# Reviewing an antibody Fv against complement factor H

The target was a sequence from archelosaur complement factor H, a regulator of the complement system.

Target: MIGSRKIECIDGEWTSSPSCIEEEKTCGLPPLITKGSAVNIVHHQYVHGDIVEYECEENYVMTGPKTVNCLSGEWTSLPSCAGKLFR

Starting Fv: VH: QVQLQQSGPELVRPGVSVKISCKGSGYFSTNGRIHWVKQSHAESLEWIGVIKPSNGETNYNQKFKDKATMTVDISSSTAYLELARLTSEDSAIYYCARSTGAGHYMDYWGQGTLVTVSS VL: DIVMTQTPKFLLVSAGDKVTITCKASQSISVYLTWYQQKPGQSPKLLIYYASKRHTGVPDRFTGSGYGTDFTFTISTVQAEDLAVYFCQQGLLYPRTFGGGTKVEIK

Predicted complex (target, then binder):
Amino acid sequence: MIGSRKIECIDGEWTSSPSCIEEEKTCGLPPLITKGSAVNIVHHQYVHGDIVEYECEENYVMTGPKTVNCLSGEWTSLPSCAGKLFR
Amino acid sequence: QVQLQQSGPELVRPGVSVKISCKGSGYFSTNGRIHWVKQSHAESLEWIGVIKPSNGETNYNQKFKDKATMTVDISSSTAYLELARLTSEDSAIYYCARSTGAGHYMDYWGQGTLVTVSS
Amino acid sequence: DIVMTQTPKFLLVSAGDKVTITCKASQSISVYLTWYQQKPGQSPKLLIYYASKRHTGVPDRFTGSGYGTDFTFTISTVQAEDLAVYFCQQGLLYPRTFGGGTKVEIK
């Protein structure tokens, strides 16, 4: 499937678009969050449809989605990690 | 008060296997991981792998995939490293270390287990 | 595997000197760089994680900085108890890999 790509013309003119190159949007590394991070990172960049999981550090509880998707160059909503009420 | 207590030194002959234990002070939580690290000499640390006690998931350094087997007994809060078919090149100090969360760094280390393989 | 090149390999310094150790990664590791201290006869201890964050109880004289491929570890005013081998470690990708270590001696 090629249809989700951004179209760019090399010569800057749209009327001669057979030479245009479509640029694939990527997400960078999954963002680091306070007291948590993505597990099992395997790529420096991620593409549309890729999924990563997050985990919180010890004594922090996750709020929000455990899994995060790369959609068209943007990560979906990240979880947060909140401290436990008691130490 | 994270404590990792490793089993004592091993002096073994070539060709046998050894199983090293690493007992945690109750920190085998769902958010923790146990790493194993080999130190052959003062300036040589090699990561062997990591195991997540809660589900048994492992990630091995490819260099050690045929040498090392990591397991966990959750009921006793003990992680194990088994080293197979020992040679003199396996002589080293072996550390267990724990990480929290996704395992990017190791915040507490066991005291190390010396393995000596004598000919 | 990501290769971690740590320099220098050896430092002989006086108490009170500033110590600077560098670590270069063969490819970007973002902030996922850790510094450990291993005193003689001891296991490694965590000093700095995520390039610049001090672990609990680590004195202020130990600092770290960097992003991507180039990382620096500093002891601002070295003390006699800082005699140790220091290691960097990358934690972005598997396998985790270590630098070759820097032995710091105090004369």

The target site combined an acidic stretch (E55, E57, E58) with hydrophobic residues (L29, L32, V39, I41, V42) interspersed with polar ones (S37, N40, H43, H44). The heavy chain covered the acids, and the light chain most of the hydrophobic surface. Numbering is sequential along each chain. All structures and binding effects were computed, not measured.

Each round changed the best design so far, called the reference, which stayed in place unless a variant improved on it.

## Round 1: heavy T100→D + heavy G101→S

In CDR-H3, heavy T100 rested against target E57 and E58, while heavy G101 grazed target E55, C56 and E57. Relative to the reference, the changes were predicted to strongly disfavor complex formation. No reliable pose emerged. Aspartate may have repelled the glutamates, and serine may have crowded the loop.

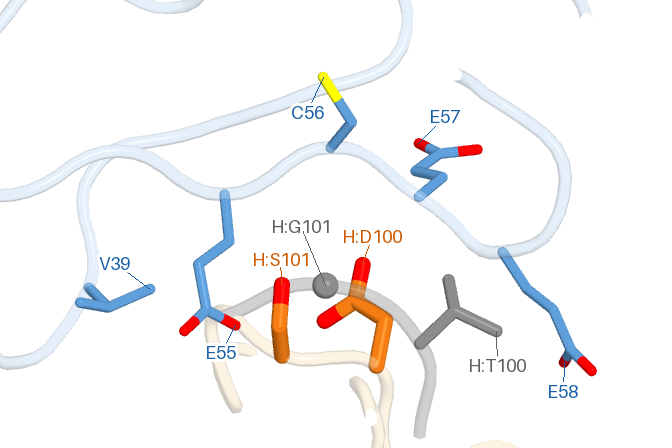
Heavy T100→D + heavy G101→S beside target V39 and E55 to E58, with old side chains gray, new ones orange and target residues blue. Only one of the repeated predictions is pictured each time, with dashes for its possible hydrogen bonds; only those that persist from model to model count as bonds in the text.

## Round 2: heavy N31→F + light S28→P + light L92→I

Heavy N31 skimmed the acidic stretch, the light S28 backbone hydrogen-bonded to target H44, and light L92 contacted target L29, I41 and H44. For predicted binding, the combination was detrimental. Heavy F31 made no lasting contact, light P28 lost the bond, and light I92 no longer reached target H44, although light Q27 now bonded to it. Proline, lacking a backbone NH, may have contributed to the decline.

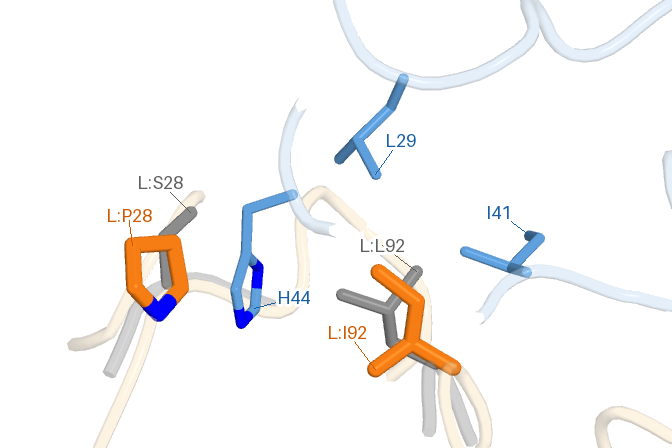
Light S28→P + light L92→I beside target L29, I41 and H44.

## Round 3: heavy T100→N + light Y32→A

Heavy T100 lay against target E57 and E58, and light Y32, in CDR-L1, against target L32. Of the two designs, the better predicted binder was the reference, by far. The variant could not be placed with confidence. Removing the aromatic ring plausibly uncovered the target leucine, though neither change was isolated.

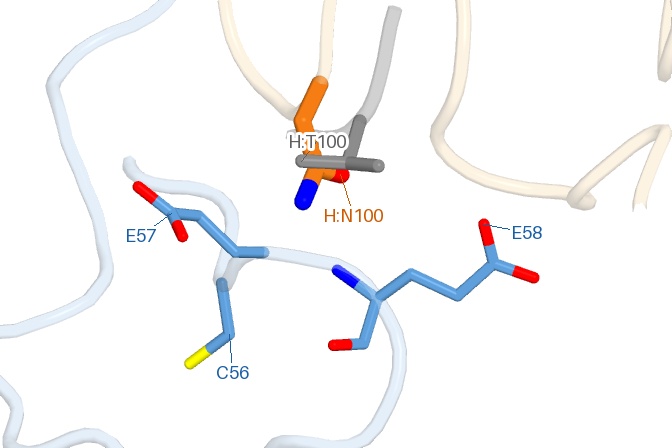
Heavy T100→N beside target C56, E57 and E58.

## Round 4: heavy G101→E + light Y50→H

Heavy G101 brushed target E55 to E57, and light Y50, in CDR-L2, leaned on target L32. In the model, the pair seemed to disfavor complex formation relative to the reference. The pose was uncertain. Placing an acid among acids was a plausible cost, as was offering leucine a smaller, more polar ring.

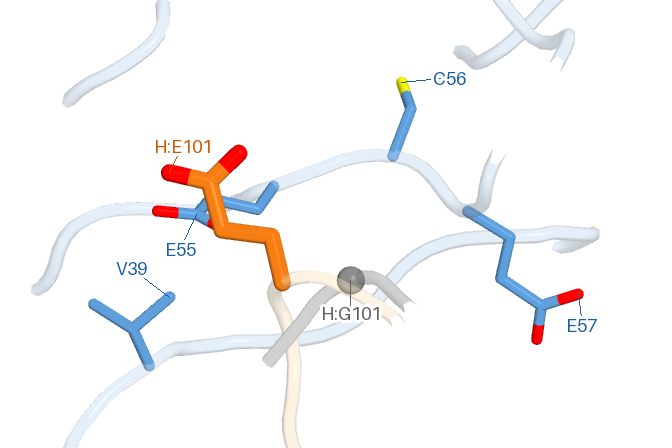
Heavy G101→E, overlaid on the reference pose, beside target V39, E55, C56 and E57.

## Round 5: heavy G101→S + light V31→L + light L93→Y

Heavy G101 bordered the acids, light V31 grazed target L32, and light L93, in CDR-L3, contacted target I41 and V42. The changes were highly detrimental to computed binding. No dependable pose was available to explain this. Every variant replacing heavy G101 had fared worse, hinting that glycine's size or flexibility mattered, but each carried other changes.

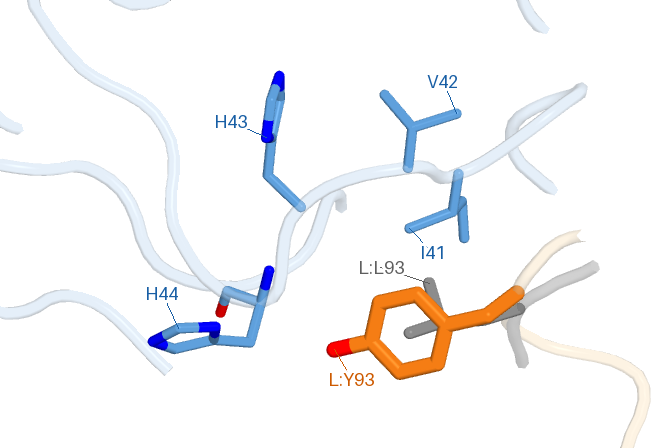
Light L93→Y beside target I41 to H44.

## Round 6: heavy E57→S + heavy A102→Q

Heavy E57, in CDR-H2, hydrogen-bonded to target N40, and heavy A102, in CDR-H3, sat against target V39. Between reference and variant, the reference was expected to bind much better. Modelling found no convincing placement. Serine may have been too short for the bond, or glutamine too bulky for alanine's space.

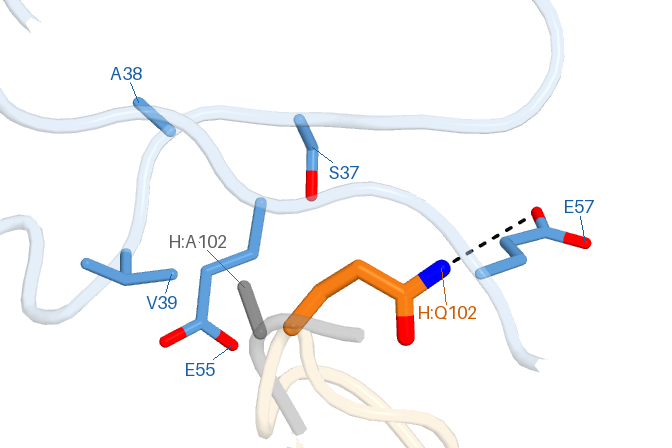
Heavy A102→Q beside target S37, A38, V39, E55 and E57.

## Round 7: heavy G32→Q + heavy R33→W + light L93→F

In CDR-H1, heavy G32 had no stable contact and heavy R33 formed a salt bridge with target E55. Light L93 touched target I41 and V42. Relative to the reference, the set was predicted to favor complex formation, and it was carried forward.

Heavy Q32 just reached target E58, while heavy W33 met target V39 and hydrogen-bonded to target E55. Light F93 spread across target I41, V42, H43 and H44. Heavy A102 also gained contact with target S37, and light L92 left target H44. The phenyl ring's broader coverage was a plausible contributor to the gain.

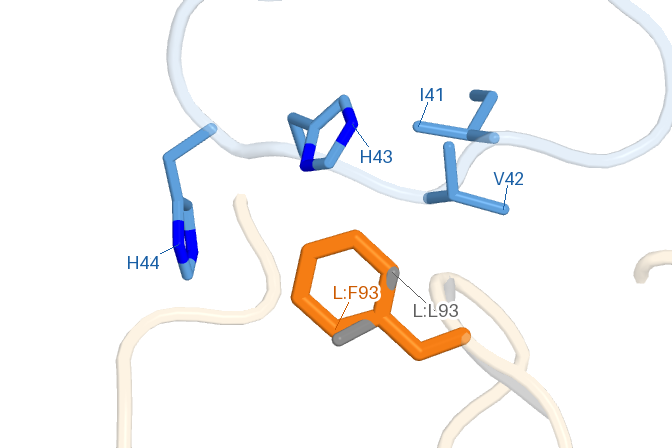
Light L93→F beside target I41 to H44.

## Round 8: heavy W33→R + light S28→D

Heavy W33 engaged target V39 and E55, and light S28 held target H44 through its backbone. For modelled binding, the pair was beneficial, and the variant became the reference. Restored heavy R33 regained its salt bridge. Light D28 kept the backbone bond and also pressed against target H44, which light Q27 ceased to contact. Better charge pairing at either position could explain the result.

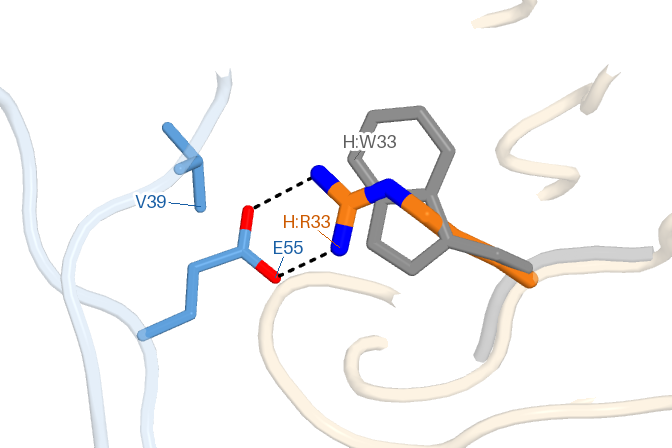
Heavy W33→R beside target V39 and E55.

## Round 9: heavy R98→F + light D28→S + light Y94→I

Heavy R98, in CDR-H3, formed a salt bridge with target E58. Light D28 and light Y94 bonded to and lay against target H44 and N40, respectively. Of the two designs, the reference was by far the better predicted binder.

Heavy F98 and light I94 scarcely reached their partners, light S28 kept only the backbone bond, and heavy N31 lost a bond to the target E57 backbone. The nonpolar replacements probably could not compensate for the polar interactions they removed.

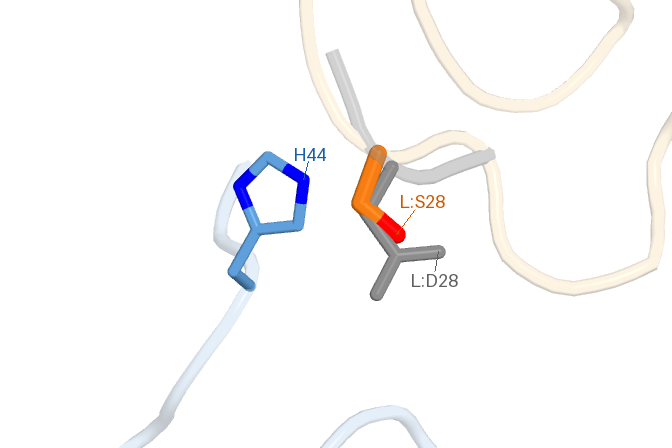
Light D28→S beside target H44.

## Round 10: light Y32→N

Light Y32 covered target L32. Compared with the reference, this single change was computed to strongly disfavor complex formation. Light N32 had no persistent target contact. A short amide apparently could not replace the ring's broad surface against leucine, consistent with the alanine variant in round 3.

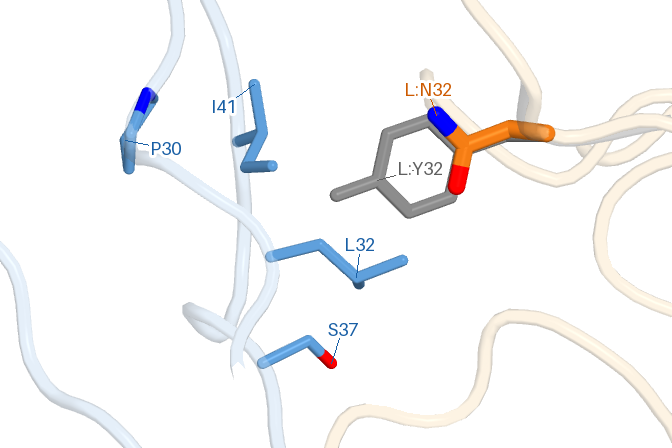
Light Y32→N beside target P30, L32, S37 and I41.

## Round 11: heavy R33→K + light L92→F

Heavy R33 paired with target E55, and light L92 nestled against target L29 and I41. The changes were severely detrimental to predicted binding. Lysine kept the salt bridge, light F92 added target H44, and light Y32 reached target I41. However, heavy E57 and light Y94 both lost hold of target N40, suggesting that one or both changes had shifted the interface.

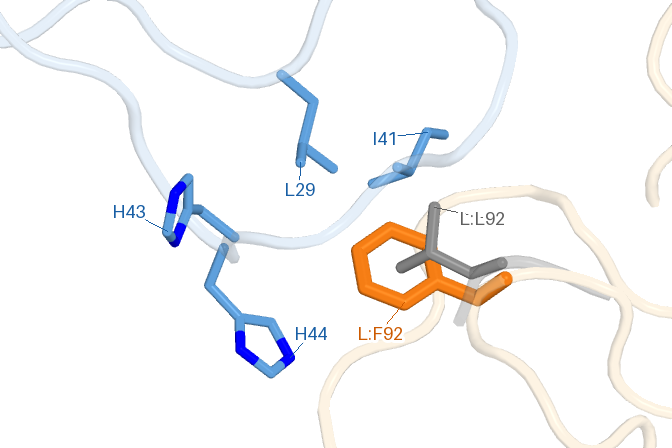
Light L92→F beside target L29, I41, H43 and H44.

## Round 12: heavy T100→N + light S30→F + light V31→M

Heavy T100 contacted target E57 and E58, bonding to the latter's backbone. Light S30 and light V31 grazed target L29 and L32, respectively. The better modelled binder was the reference, by a wide margin.

Heavy N100 preserved threonine's contacts, light F30 settled on target L29 and H44, and light M31 on target L32. Yet hydrogen bonds disappeared between heavy H104 and target A38, and from heavy N31 and heavy Y105 to target E57. Added bulk may have displaced the heavy loops.

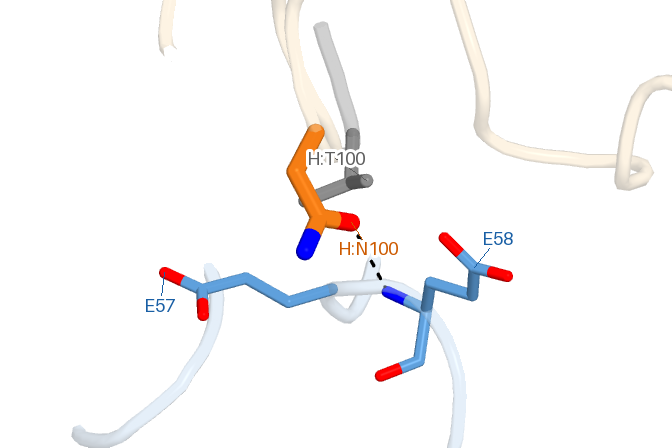
Heavy T100→N beside target E57 and E58.

## Round 13: heavy S29→F

Heavy S29, in CDR-H1, made only glancing contact with target E58. Relative to the reference, the change was predicted to favor complex formation, and it was kept.

Heavy F29 itself had no consistent target contact. Heavy Q32 now rested on target E58, but heavy D107 brought a like charge near that glutamate, and heavy N31 lost its bonds to the backbone of target C56 and E57. These contacts did not clearly explain the gain, although phenylalanine may have reshaped the loop.

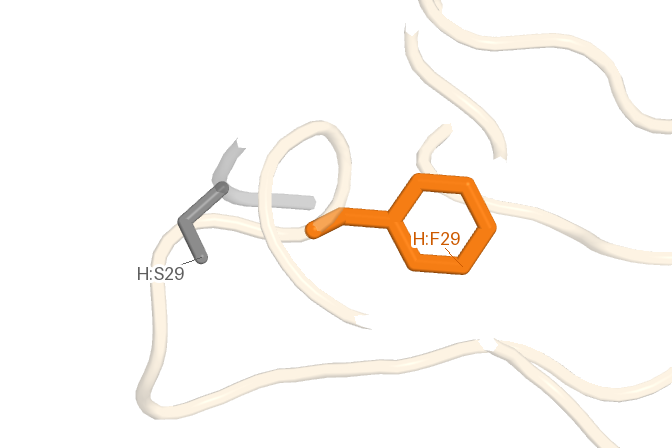
Heavy S29→F, with the old binder overlaid on the new pose and no target residue near enough to draw.

## Round 14: heavy Q32→S + heavy Y105→A + light F93→L

Heavy Q32 touched target E58, heavy Y105 hydrogen-bonded to target E57, and light F93 spanned target I41 to H44. For expected binding, the set was highly detrimental. No trustworthy pose resulted. Shrinking side chains on both chains probably removed too much support.

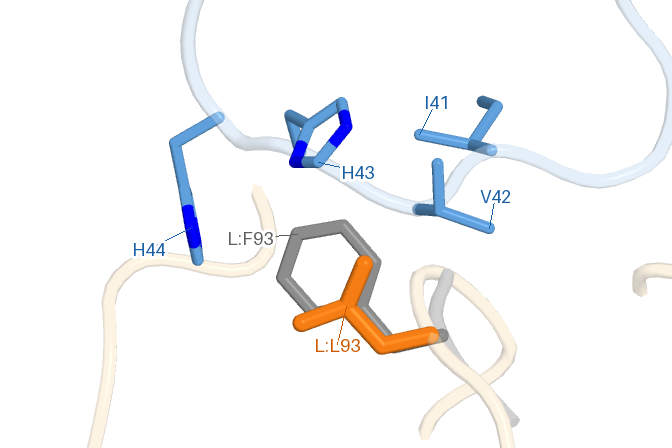
Light F93→L beside target I41 to H44.

## Round 15: heavy K52→R + light F93→L

Heavy K52, in CDR-H2, formed a salt bridge with target E55, and light F93 covered target I41 to H44. Of the two designs, the reference was predicted to bind better. Heavy R52 retained the bridge but approached positively charged target K66, while light L93 lost target H43 and H44. Heavy T100 traded packing against target E58 for a bond to its backbone. Repulsion, reduced coverage or both may have been responsible.

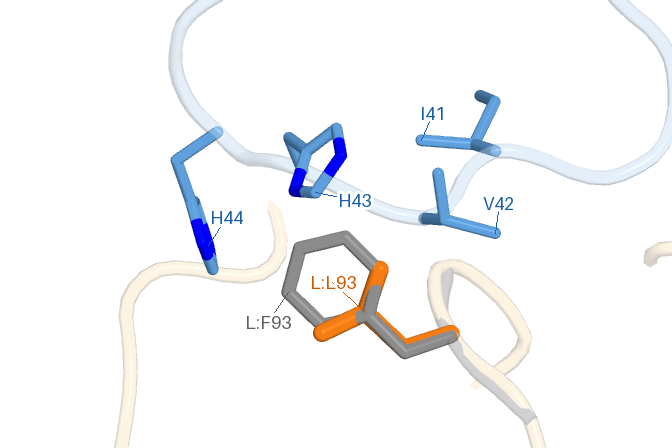
Light F93→L with target I41, V42, H43 and H44.

## Heavy S29→F + heavy G32→Q + light S28→D + light L93→F

The best design came from round 13 and carried these net changes. It had a confidently modelled interface and was predicted to bind far better than the start.

Final Fv: VH: QVQLQQSGPELVRPGVSVKISCKGSGYFFTNQRIHWVKQSHAESLEWIGVIKPSNGETNYNQKFKDKATMTVDISSSTAYLELARLTSEDSAIYYCARSTGAGHYMDYWGQGTLVTVSS VL: DIVMTQTPKFLLVSAGDKVTITCKASQDISVYLTWYQQKPGQSPKLLIYYASKRHTGVPDRFTGSGYGTDFTFTISTVQAEDLAVYFCQQGLFYPRTFGGGTKVEIK

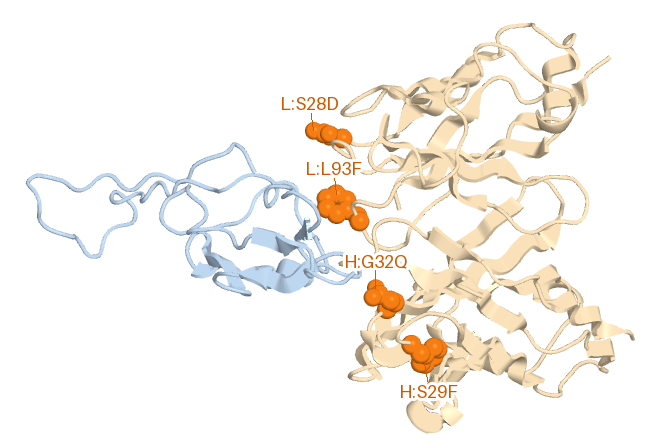
The final complex, with the target pale blue, the binder pale orange and side chains differing from the start as orange spheres.

At the acidic stretch, the predictions favored positive partners: heavy R33 and heavy K52 for target E55, and heavy R98 for target E58. The preferred designs kept compact residues at heavy 100 to 102, along with hydrogen bonds from heavy H104 to target S37 and A38, heavy Y105 to target E57, and heavy E57 and light Y94 to target N40. Phenylalanine at heavy 29 seemed to help indirectly.

On the hydrophobic surface, the predictions favored aromatic rings, most clearly light Y32 on target L32, accompanied by light Y50, with light F93 across target I41 to H44. Light L92 and light D28 completed that side. They argued against acids or bulk at heavy 100 to 102, trimming the aromatics, and gaining packing at the expense of hydrogen bonds, although most of this evidence came from combined changes.